Designing a minibinder against lactoylglutathione lyase

The surface to be covered on lactoylglutathione lyase is a stretch of β-strands bearing aromatic and aliphatic side chains, bordered by loops with glycine, proline and a few charged residues. The binder is a 63-residue miniprotein. All structures here are modelled, and every verdict on binding is a prediction drawn from them, not a measurement.

Target sequence: MIDHLGISVSNVTQAKTFYTSALAPLGYSLIIEFDGTQPGGFIGAGYGVAPKPDFWIAQGKPQLPPVHVAFRATTRAEVAAFHAAALAAGGKDNGGPGLRPHYHPNYYGAFVLDADGNNIEAVCHAPE

Starting binder: DDEEDREVVRTLYSEKGNPLAIMYSYKDKNGTTRYSMDFYDEDGNELGSPEAIYALILSFFSQ

Structure prediction before any mutation:
């Protein structure tokens, strides 16, 4: 089990728009943010289930190659809602909600690229 | 202009026992709970590096 994850993004303001909307259907919220005004100048945001952020974005040089992150969804409806919200928030479509039986029979996933090309997925393994 | 006094939620301590990161909660003017943090090196000085702060943040929220 991954305890937490942090990525660097080229523009935290733009990434906050994307991740706040995309992760909300999965039960995530923006828990804490830094705008660079405190000592040290850190700019970033933590997402998760309050009060524990487990997915972080920070202003910096994006990873090359871009990363792939899959979030577990409880239902197929959450996967579809993730995809719609991520696209509405400016993400690039990388695979619509649907079964991927080549992985296994109940693999239901959706994929969206963030502005830095990171492949963000929501996946549900539960039967219909 | 609307922040109340901050209440300490959690402190991460160095092996020497001094604070490295302190998380606070407060209520904004609308009554919504918000969070803020302060960061220090092992000598009690404020951290001046975004990279050092990010590393400490990730450590703070680990189990």

Each step changes the binder and is compared with the working design, the best so far. At first this is the starting binder, which has no reliable placement on the target.

1. Problem: What do Glu46Leu, in a loop, and Leu58Met, in the helix, do? Solution: Predicted affinity is about the same. Leu46 rests on target Pro39 and Met58 on target Trp56, but these nonpolar contacts bring no net gain, so neither change is kept.

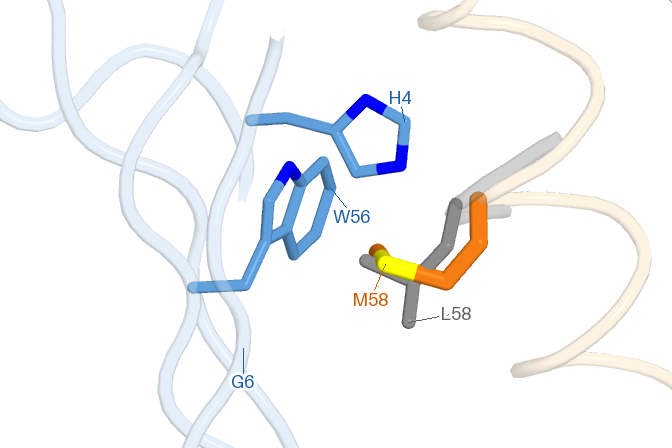
Leu58Met, with the old side chain gray, the new one orange, and target His4, Gly6 and Trp56 blue. Only one of the repeated predictions is pictured each time, with dashes for its possible hydrogen bonds; some don't hold up in repeat predictions, and the text doesn't count them.

2. Problem: How does the binder fare with Met37Trp in strand 3 and Ile57Phe in the helix? Solution: The pair is predicted to destabilize the complex and is dropped. Neither version docks convincingly, so contacts cannot explain why.

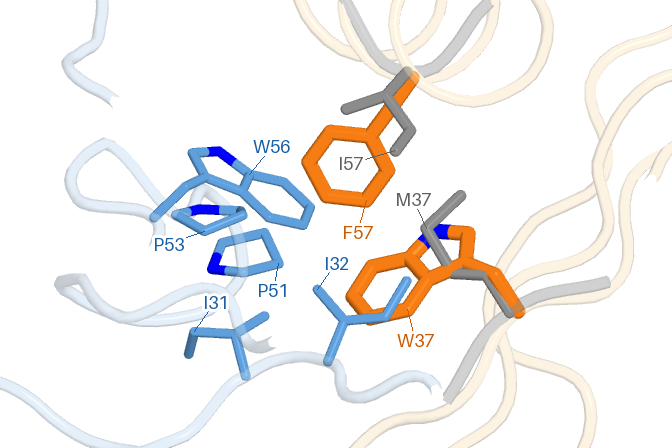
Met37Trp and Ile57Phe near target Ile32, Pro53 and Trp56, with the old binder laid onto the new pose.

3. Problem: What follows from the helix changes Leu58Ser and Phe61Glu? Solution: Predicted affinity is lower, and the starting binder stays. Removing two hydrophobic side chains may be costly, though there is no dependable pose to check this against.

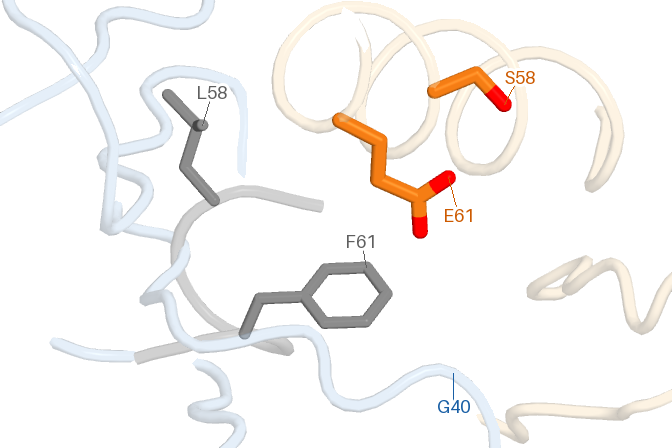
Leu58Ser and Phe61Glu with target Gly40, the old binder superimposed on the new pose.

4. Problem: What is the effect of Met37Tyr with Leu58Pro? Solution: They are predicted to destabilize the complex and are discarded. Proline tends to disrupt helices, a possible cause, but the binder's placement remains uncertain.

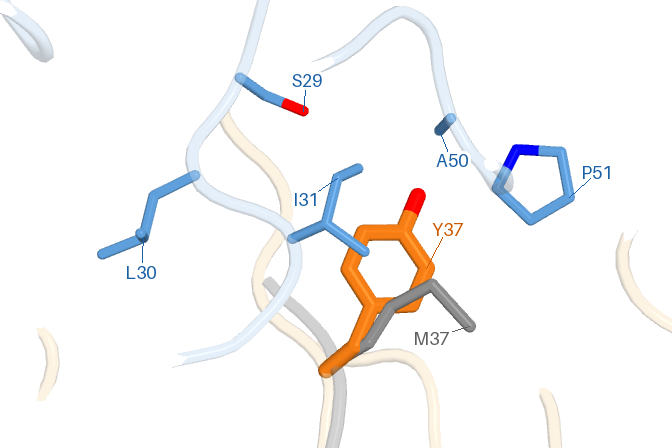
Met37Tyr near target Ile31, Ala50 and Pro51, with the old binder laid onto the new pose.

5. Problem: What comes of the loop changes Gly48His and Gln63Asn? Solution: Predicted affinity hardly moves. The binder still finds no definite seat, and the working design is unchanged.

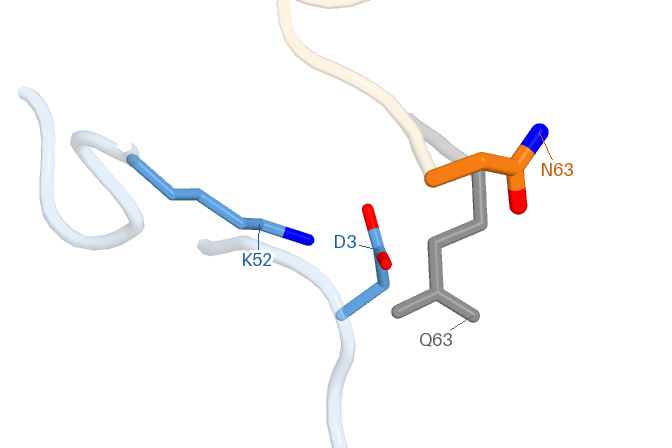
Gln63Asn with target Asp3 and Lys52.

6. Problem: What happens when Leu58Met is paired with Phe61Ser? Solution: This pair is predicted to stabilize the complex and is carried forward. In a now well-defined pose, Met58 lies against target Trp56 and makes a backbone hydrogen bond with target His4, which Ser61 also touches. Leu58Met brings no gain with its step 1 partner, so a small residue at 61 may help the helix settle, though serine is not tested alone.

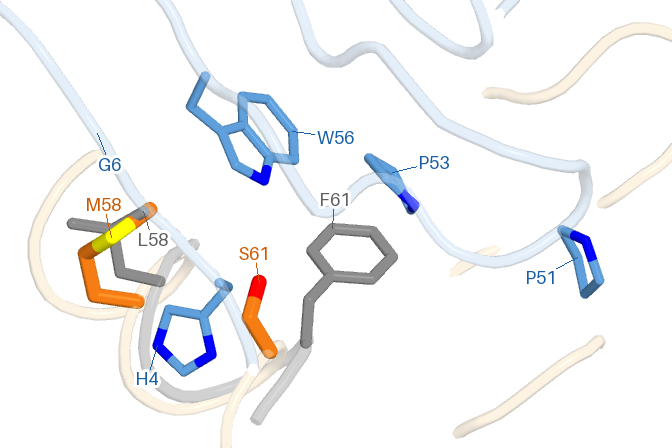
Leu58Met and Phe61Ser near target His4, Pro53 and Trp56.

7. Problem: How do Ile53Leu and Tyr54Gly, both in the helix, compare? Solution: Predicted affinity is far lower, and both are rejected. In the working design, Ile53 covers target Gly40 and Phe42, while Tyr54 meets target Phe42 and Ala58. The variant has no reliable pose, plausibly because glycine removes an aromatic ring and loosens the helix.

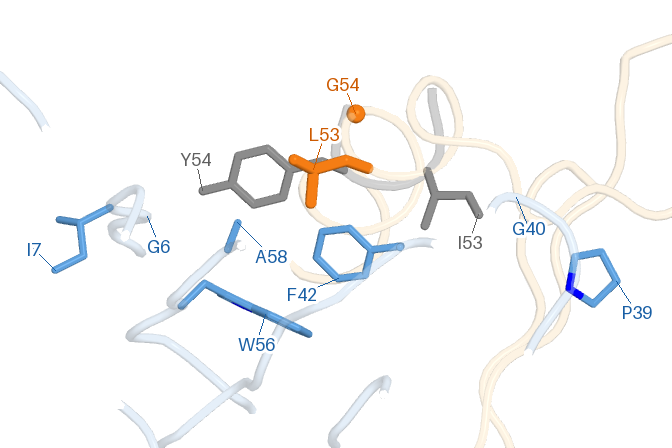
Ile53Leu and Tyr54Gly laid onto the earlier pose, near target Gly40, Phe42 and Ala58.

8. Problem: What about Ser49Ala, in a loop, with Ile53Tyr? Solution: They are predicted to destabilize the complex greatly and are not kept. Ser49 only grazes target Gly40, whereas Ile53 fits against target Gly40 and Phe42. Docking becomes uncertain; tyrosine may be too bulky there, although the alanine could contribute.

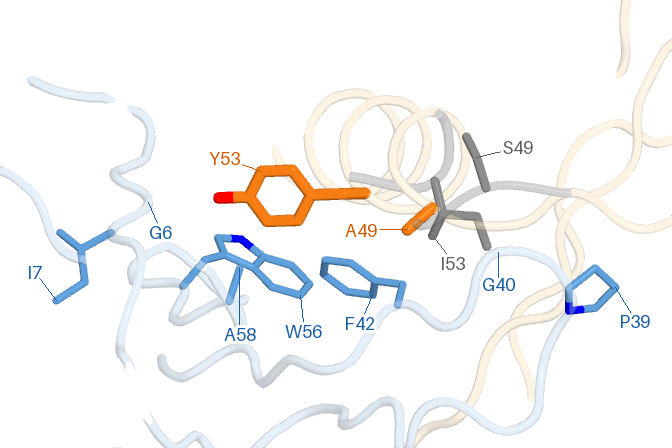
Ser49Ala and Ile53Tyr with target Pro39, Gly40 and Phe42.

9. Problem: Where do Met37Arg and Ile57Ser lead? Solution: Predicted affinity drops steeply, so the working design stands. Met37 had contacted target Ile32 and Phe34, and binder Ile57 target Phe42 and Trp56. With charged and polar replacements the pose is lost, probably because they suit this oily patch poorly.

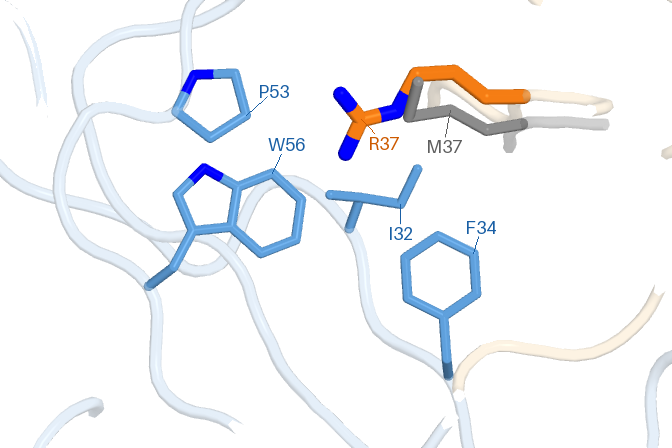
Met37Arg laid onto the earlier pose, near target Ile32, Phe34 and Trp56.

10. Problem: What does Phe60Trp, in the helix, do alone? Solution: Predicted affinity is higher, and the change is kept. Phe60 has no lasting target contact, but Trp60 reaches target Pro53, as binder Met23 now does too. The gain belongs to this change, likely because the larger indole spans the gap and offers proline an aromatic face.

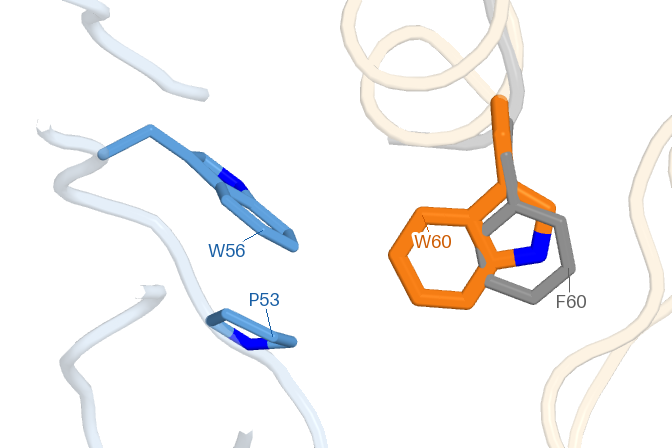
Phe60Trp with target Pro53 and Trp56.

11. Problem: How does the complex respond to Tyr35Glu, in strand 3, and Ile57Tyr? Solution: It is predicted to be strongly destabilized, and both are dropped. Tyr35 had spread across target Ile31, Ile32, Ala50 and Pro51, with binder Ile57 against target Phe42 and Trp56. No clear pose survives. Glutamate may put charge on a nonpolar surface, and tyrosine may crowd the target's rings.

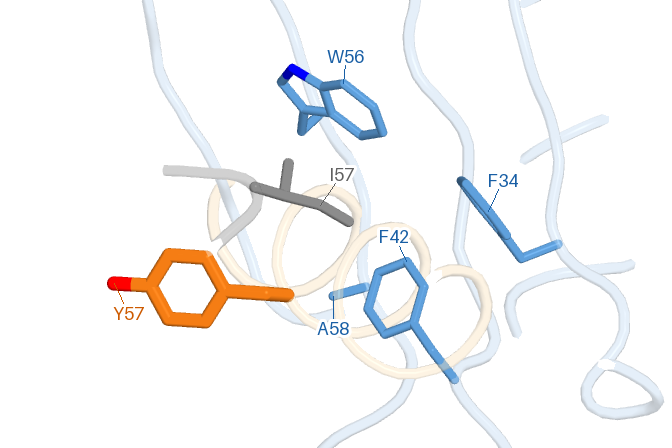
Ile57Tyr laid onto the earlier pose, near target Phe34, Phe42 and Trp56.

12. Problem: What results from the loop changes Glu46Asp and Gly48Gln? Solution: They are predicted to stabilize the complex and join the working design. Residue 46 still leans on target Pro39, and residue 48 still only brushes target Gly40, so the contacts leave the gain unexplained.

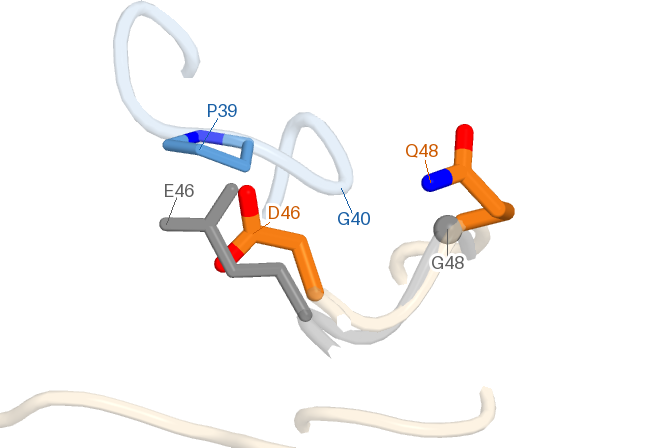
Glu46Asp and Gly48Gln with target Pro39 and Gly40.

13. Problem: What is the outcome of Met37Ile with Asp46His? Solution: Predicted affinity is much lower, and neither is retained. Met37 had rested on target Ile32 and Phe34, and Asp46 on target Pro39; the variant cannot be placed with confidence. Branched isoleucine may lack methionine's reach and flexibility, but histidine's share is unknown.

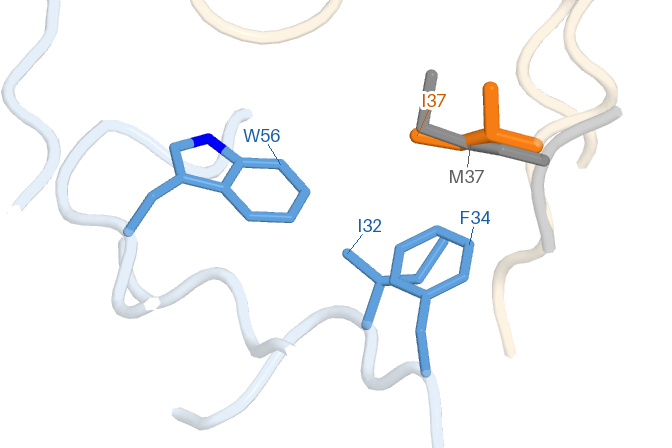
Met37Ile with target Ile32, Phe34 and Trp56.

14. Problem: How do Tyr35Phe and Phe39Leu, both in strand 3, fare? Solution: They are predicted to destabilize the complex and are set aside. Phe35 keeps target Ile31, Ala50 and Pro51 but loses target Ile32, while Leu39 still meets target Phe34. New contacts, from binder Pro50 to target Gly40 and Gly41 and from binder Ile57 to target Phe34, do not compensate. The missing hydroxyl at 35 or ring at 39 may be responsible.

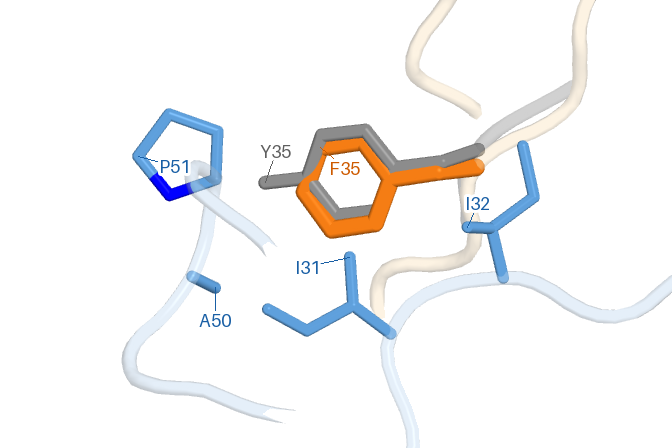
Tyr35Phe with target Ile31, Ile32, Ala50 and Pro51.

15. Problem: What do Leu47Ala, in a loop, and Tyr54Trp bring? Solution: Predicted affinity rises, and both go forward. Ala47 only skims target Pro39 and Gly40, giving up Leu47's backbone hydrogen bond to the latter. Trp54 keeps target Phe42 and Ala58 and adds target Gly6 and Trp56; binder Met58 also reaches that glycine. Glycine leaves room above a strand, and filling it with a broad ring may outweigh the lost bond.

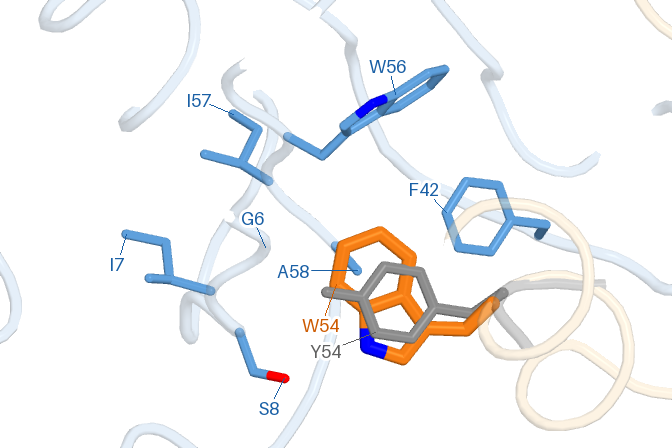
Tyr54Trp with target Gly6, Phe42, Trp56 and Ala58.

16. Problem: What happens with Ile53Met and Met58Leu? Solution: The pair is predicted to destabilize the complex severely and is rejected. Met53 retains target Gly40 and Phe42 and adds target Gln38, but binder Pro50 leaves target Phe42. Leu58 makes a backbone hydrogen bond with target His4 while losing Met58's packing against target Gly6 and Trp56. Similar hydrophobicity seems not to make up for a different shape.

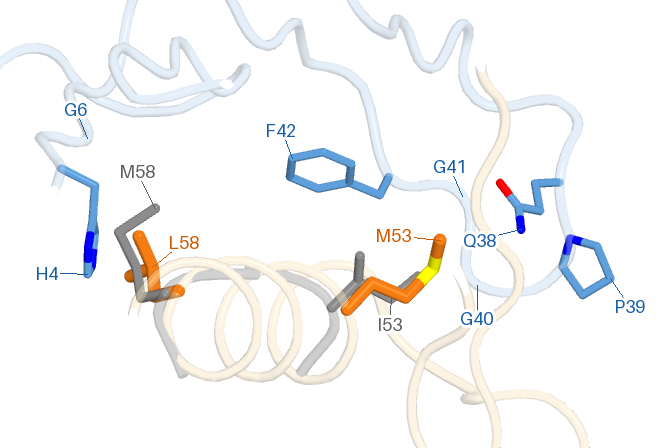
Ile53Met and Met58Leu with target His4, Gly6, Gln38 and Phe42.

17. Problem: What is the effect of Arg10Glu in strand 1 and Ser62Ala in the helix? Solution: Predicted affinity is higher, so both are adopted. Arg10 scarcely meets target Lys52, whereas Glu10 forms a salt bridge with it. Ala62, like the serine, stays marginal, near target Asp3 and His4. Target Lys52 also gains packing from binder Trp60 and a backbone hydrogen bond with binder Gln63, while binder Met23 eases off target Pro53 and binder Ser61 loses a backbone hydrogen bond with target His4. Turning repulsion into attraction is a likely cause, though neither change is isolated.

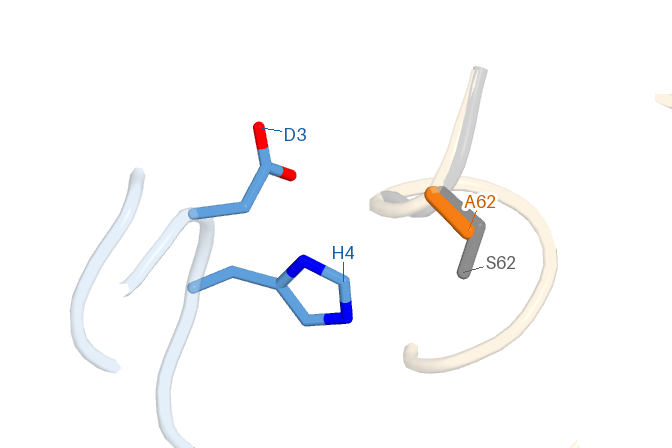
Ser62Ala with target Asp3 and His4.

18. Problem: How does Met37Leu perform with Ile57Tyr? Solution: Predicted affinity falls sharply, and the working design is unchanged. Met37 had touched target Ile32 and Phe34, with a backbone hydrogen bond to target Gln38, and binder Ile57 had met target Phe42 and Trp56. The variant has no trustworthy pose. Crowding at 57 would fit steps 2 and 11 too, but each has a second change.

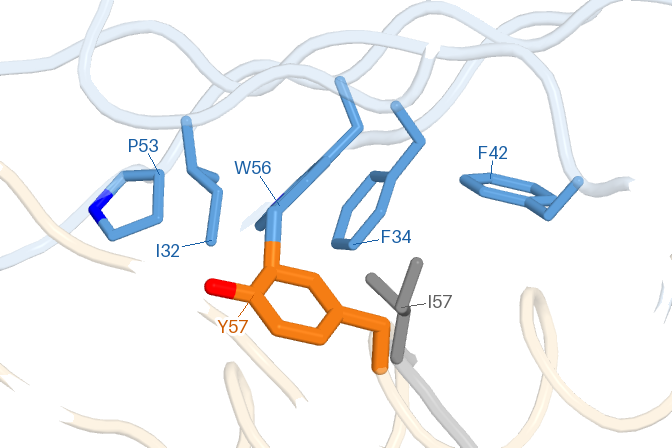
Ile57Tyr with target Phe34, Phe42 and Trp56.

19. Problem: What does Met23Phe, in strand 2, do alone? Solution: Predicted affinity is essentially level, and methionine stays. Met23 lightly touches target Ile32, Pro51 and Pro53. Phe23 sits against target Pro51, but binder Val9 loses its contact there, suggesting an even trade.

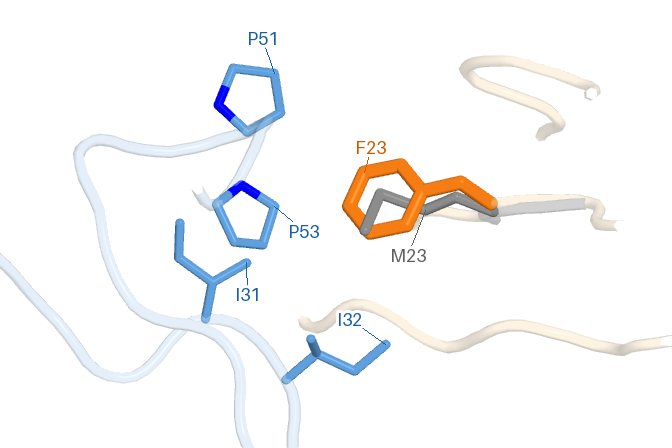
Met23Phe with target Ile32, Pro51 and Pro53.

The best design overall is that of step 17, carrying Arg10Glu, Glu46Asp, Leu47Ala, Gly48Gln, Tyr54Trp, Leu58Met, Phe60Trp, Phe61Ser and Ser62Ala. Its predicted affinity is far higher than the starting binder's, and its interface is modelled with confidence.

Final binder: DDEEDREVVETLYSEKGNPLAIMYSYKDKNGTTRYSMDFYDEDGNDAQSPEAIWALIMSWSAQ

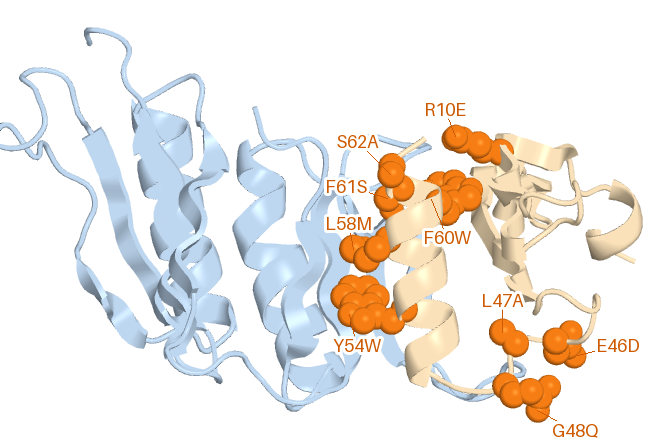
The final complex, with the target pale blue, the binder pale orange and side chains that differ from the start as orange spheres.

Against this target, the predictions favor a closely fitted hydrophobic helix face: binder Ile53 and Ile57 against target Phe42, and a broad Trp54 and flexible Met58 over target Gly6 and Trp56. A small Ser61 touches target His4 and hydrogen-bonds to target Trp56. On binder strand 3, they favor aromatic Tyr35 against target Ile31, Ala50 and Pro51, unbranched Met37 against target Ile32 and Phe34, and aromatic Phe39 on that same phenylalanine. At the rim, they favor a large ring at binder position 60 for target Pro53 and an acid at position 10 for target Lys52, with binder Asp46 resting on target Pro39.

The predictions disfavor variants with charge at binder positions 35 or 37, other replacements for Met37 or Ile53, glycine at 54, serine or an aromatic ring at 57, and leucine, serine or proline at 58. All of these come from paired changes, so each is a caution whose individual cost remains uncertain.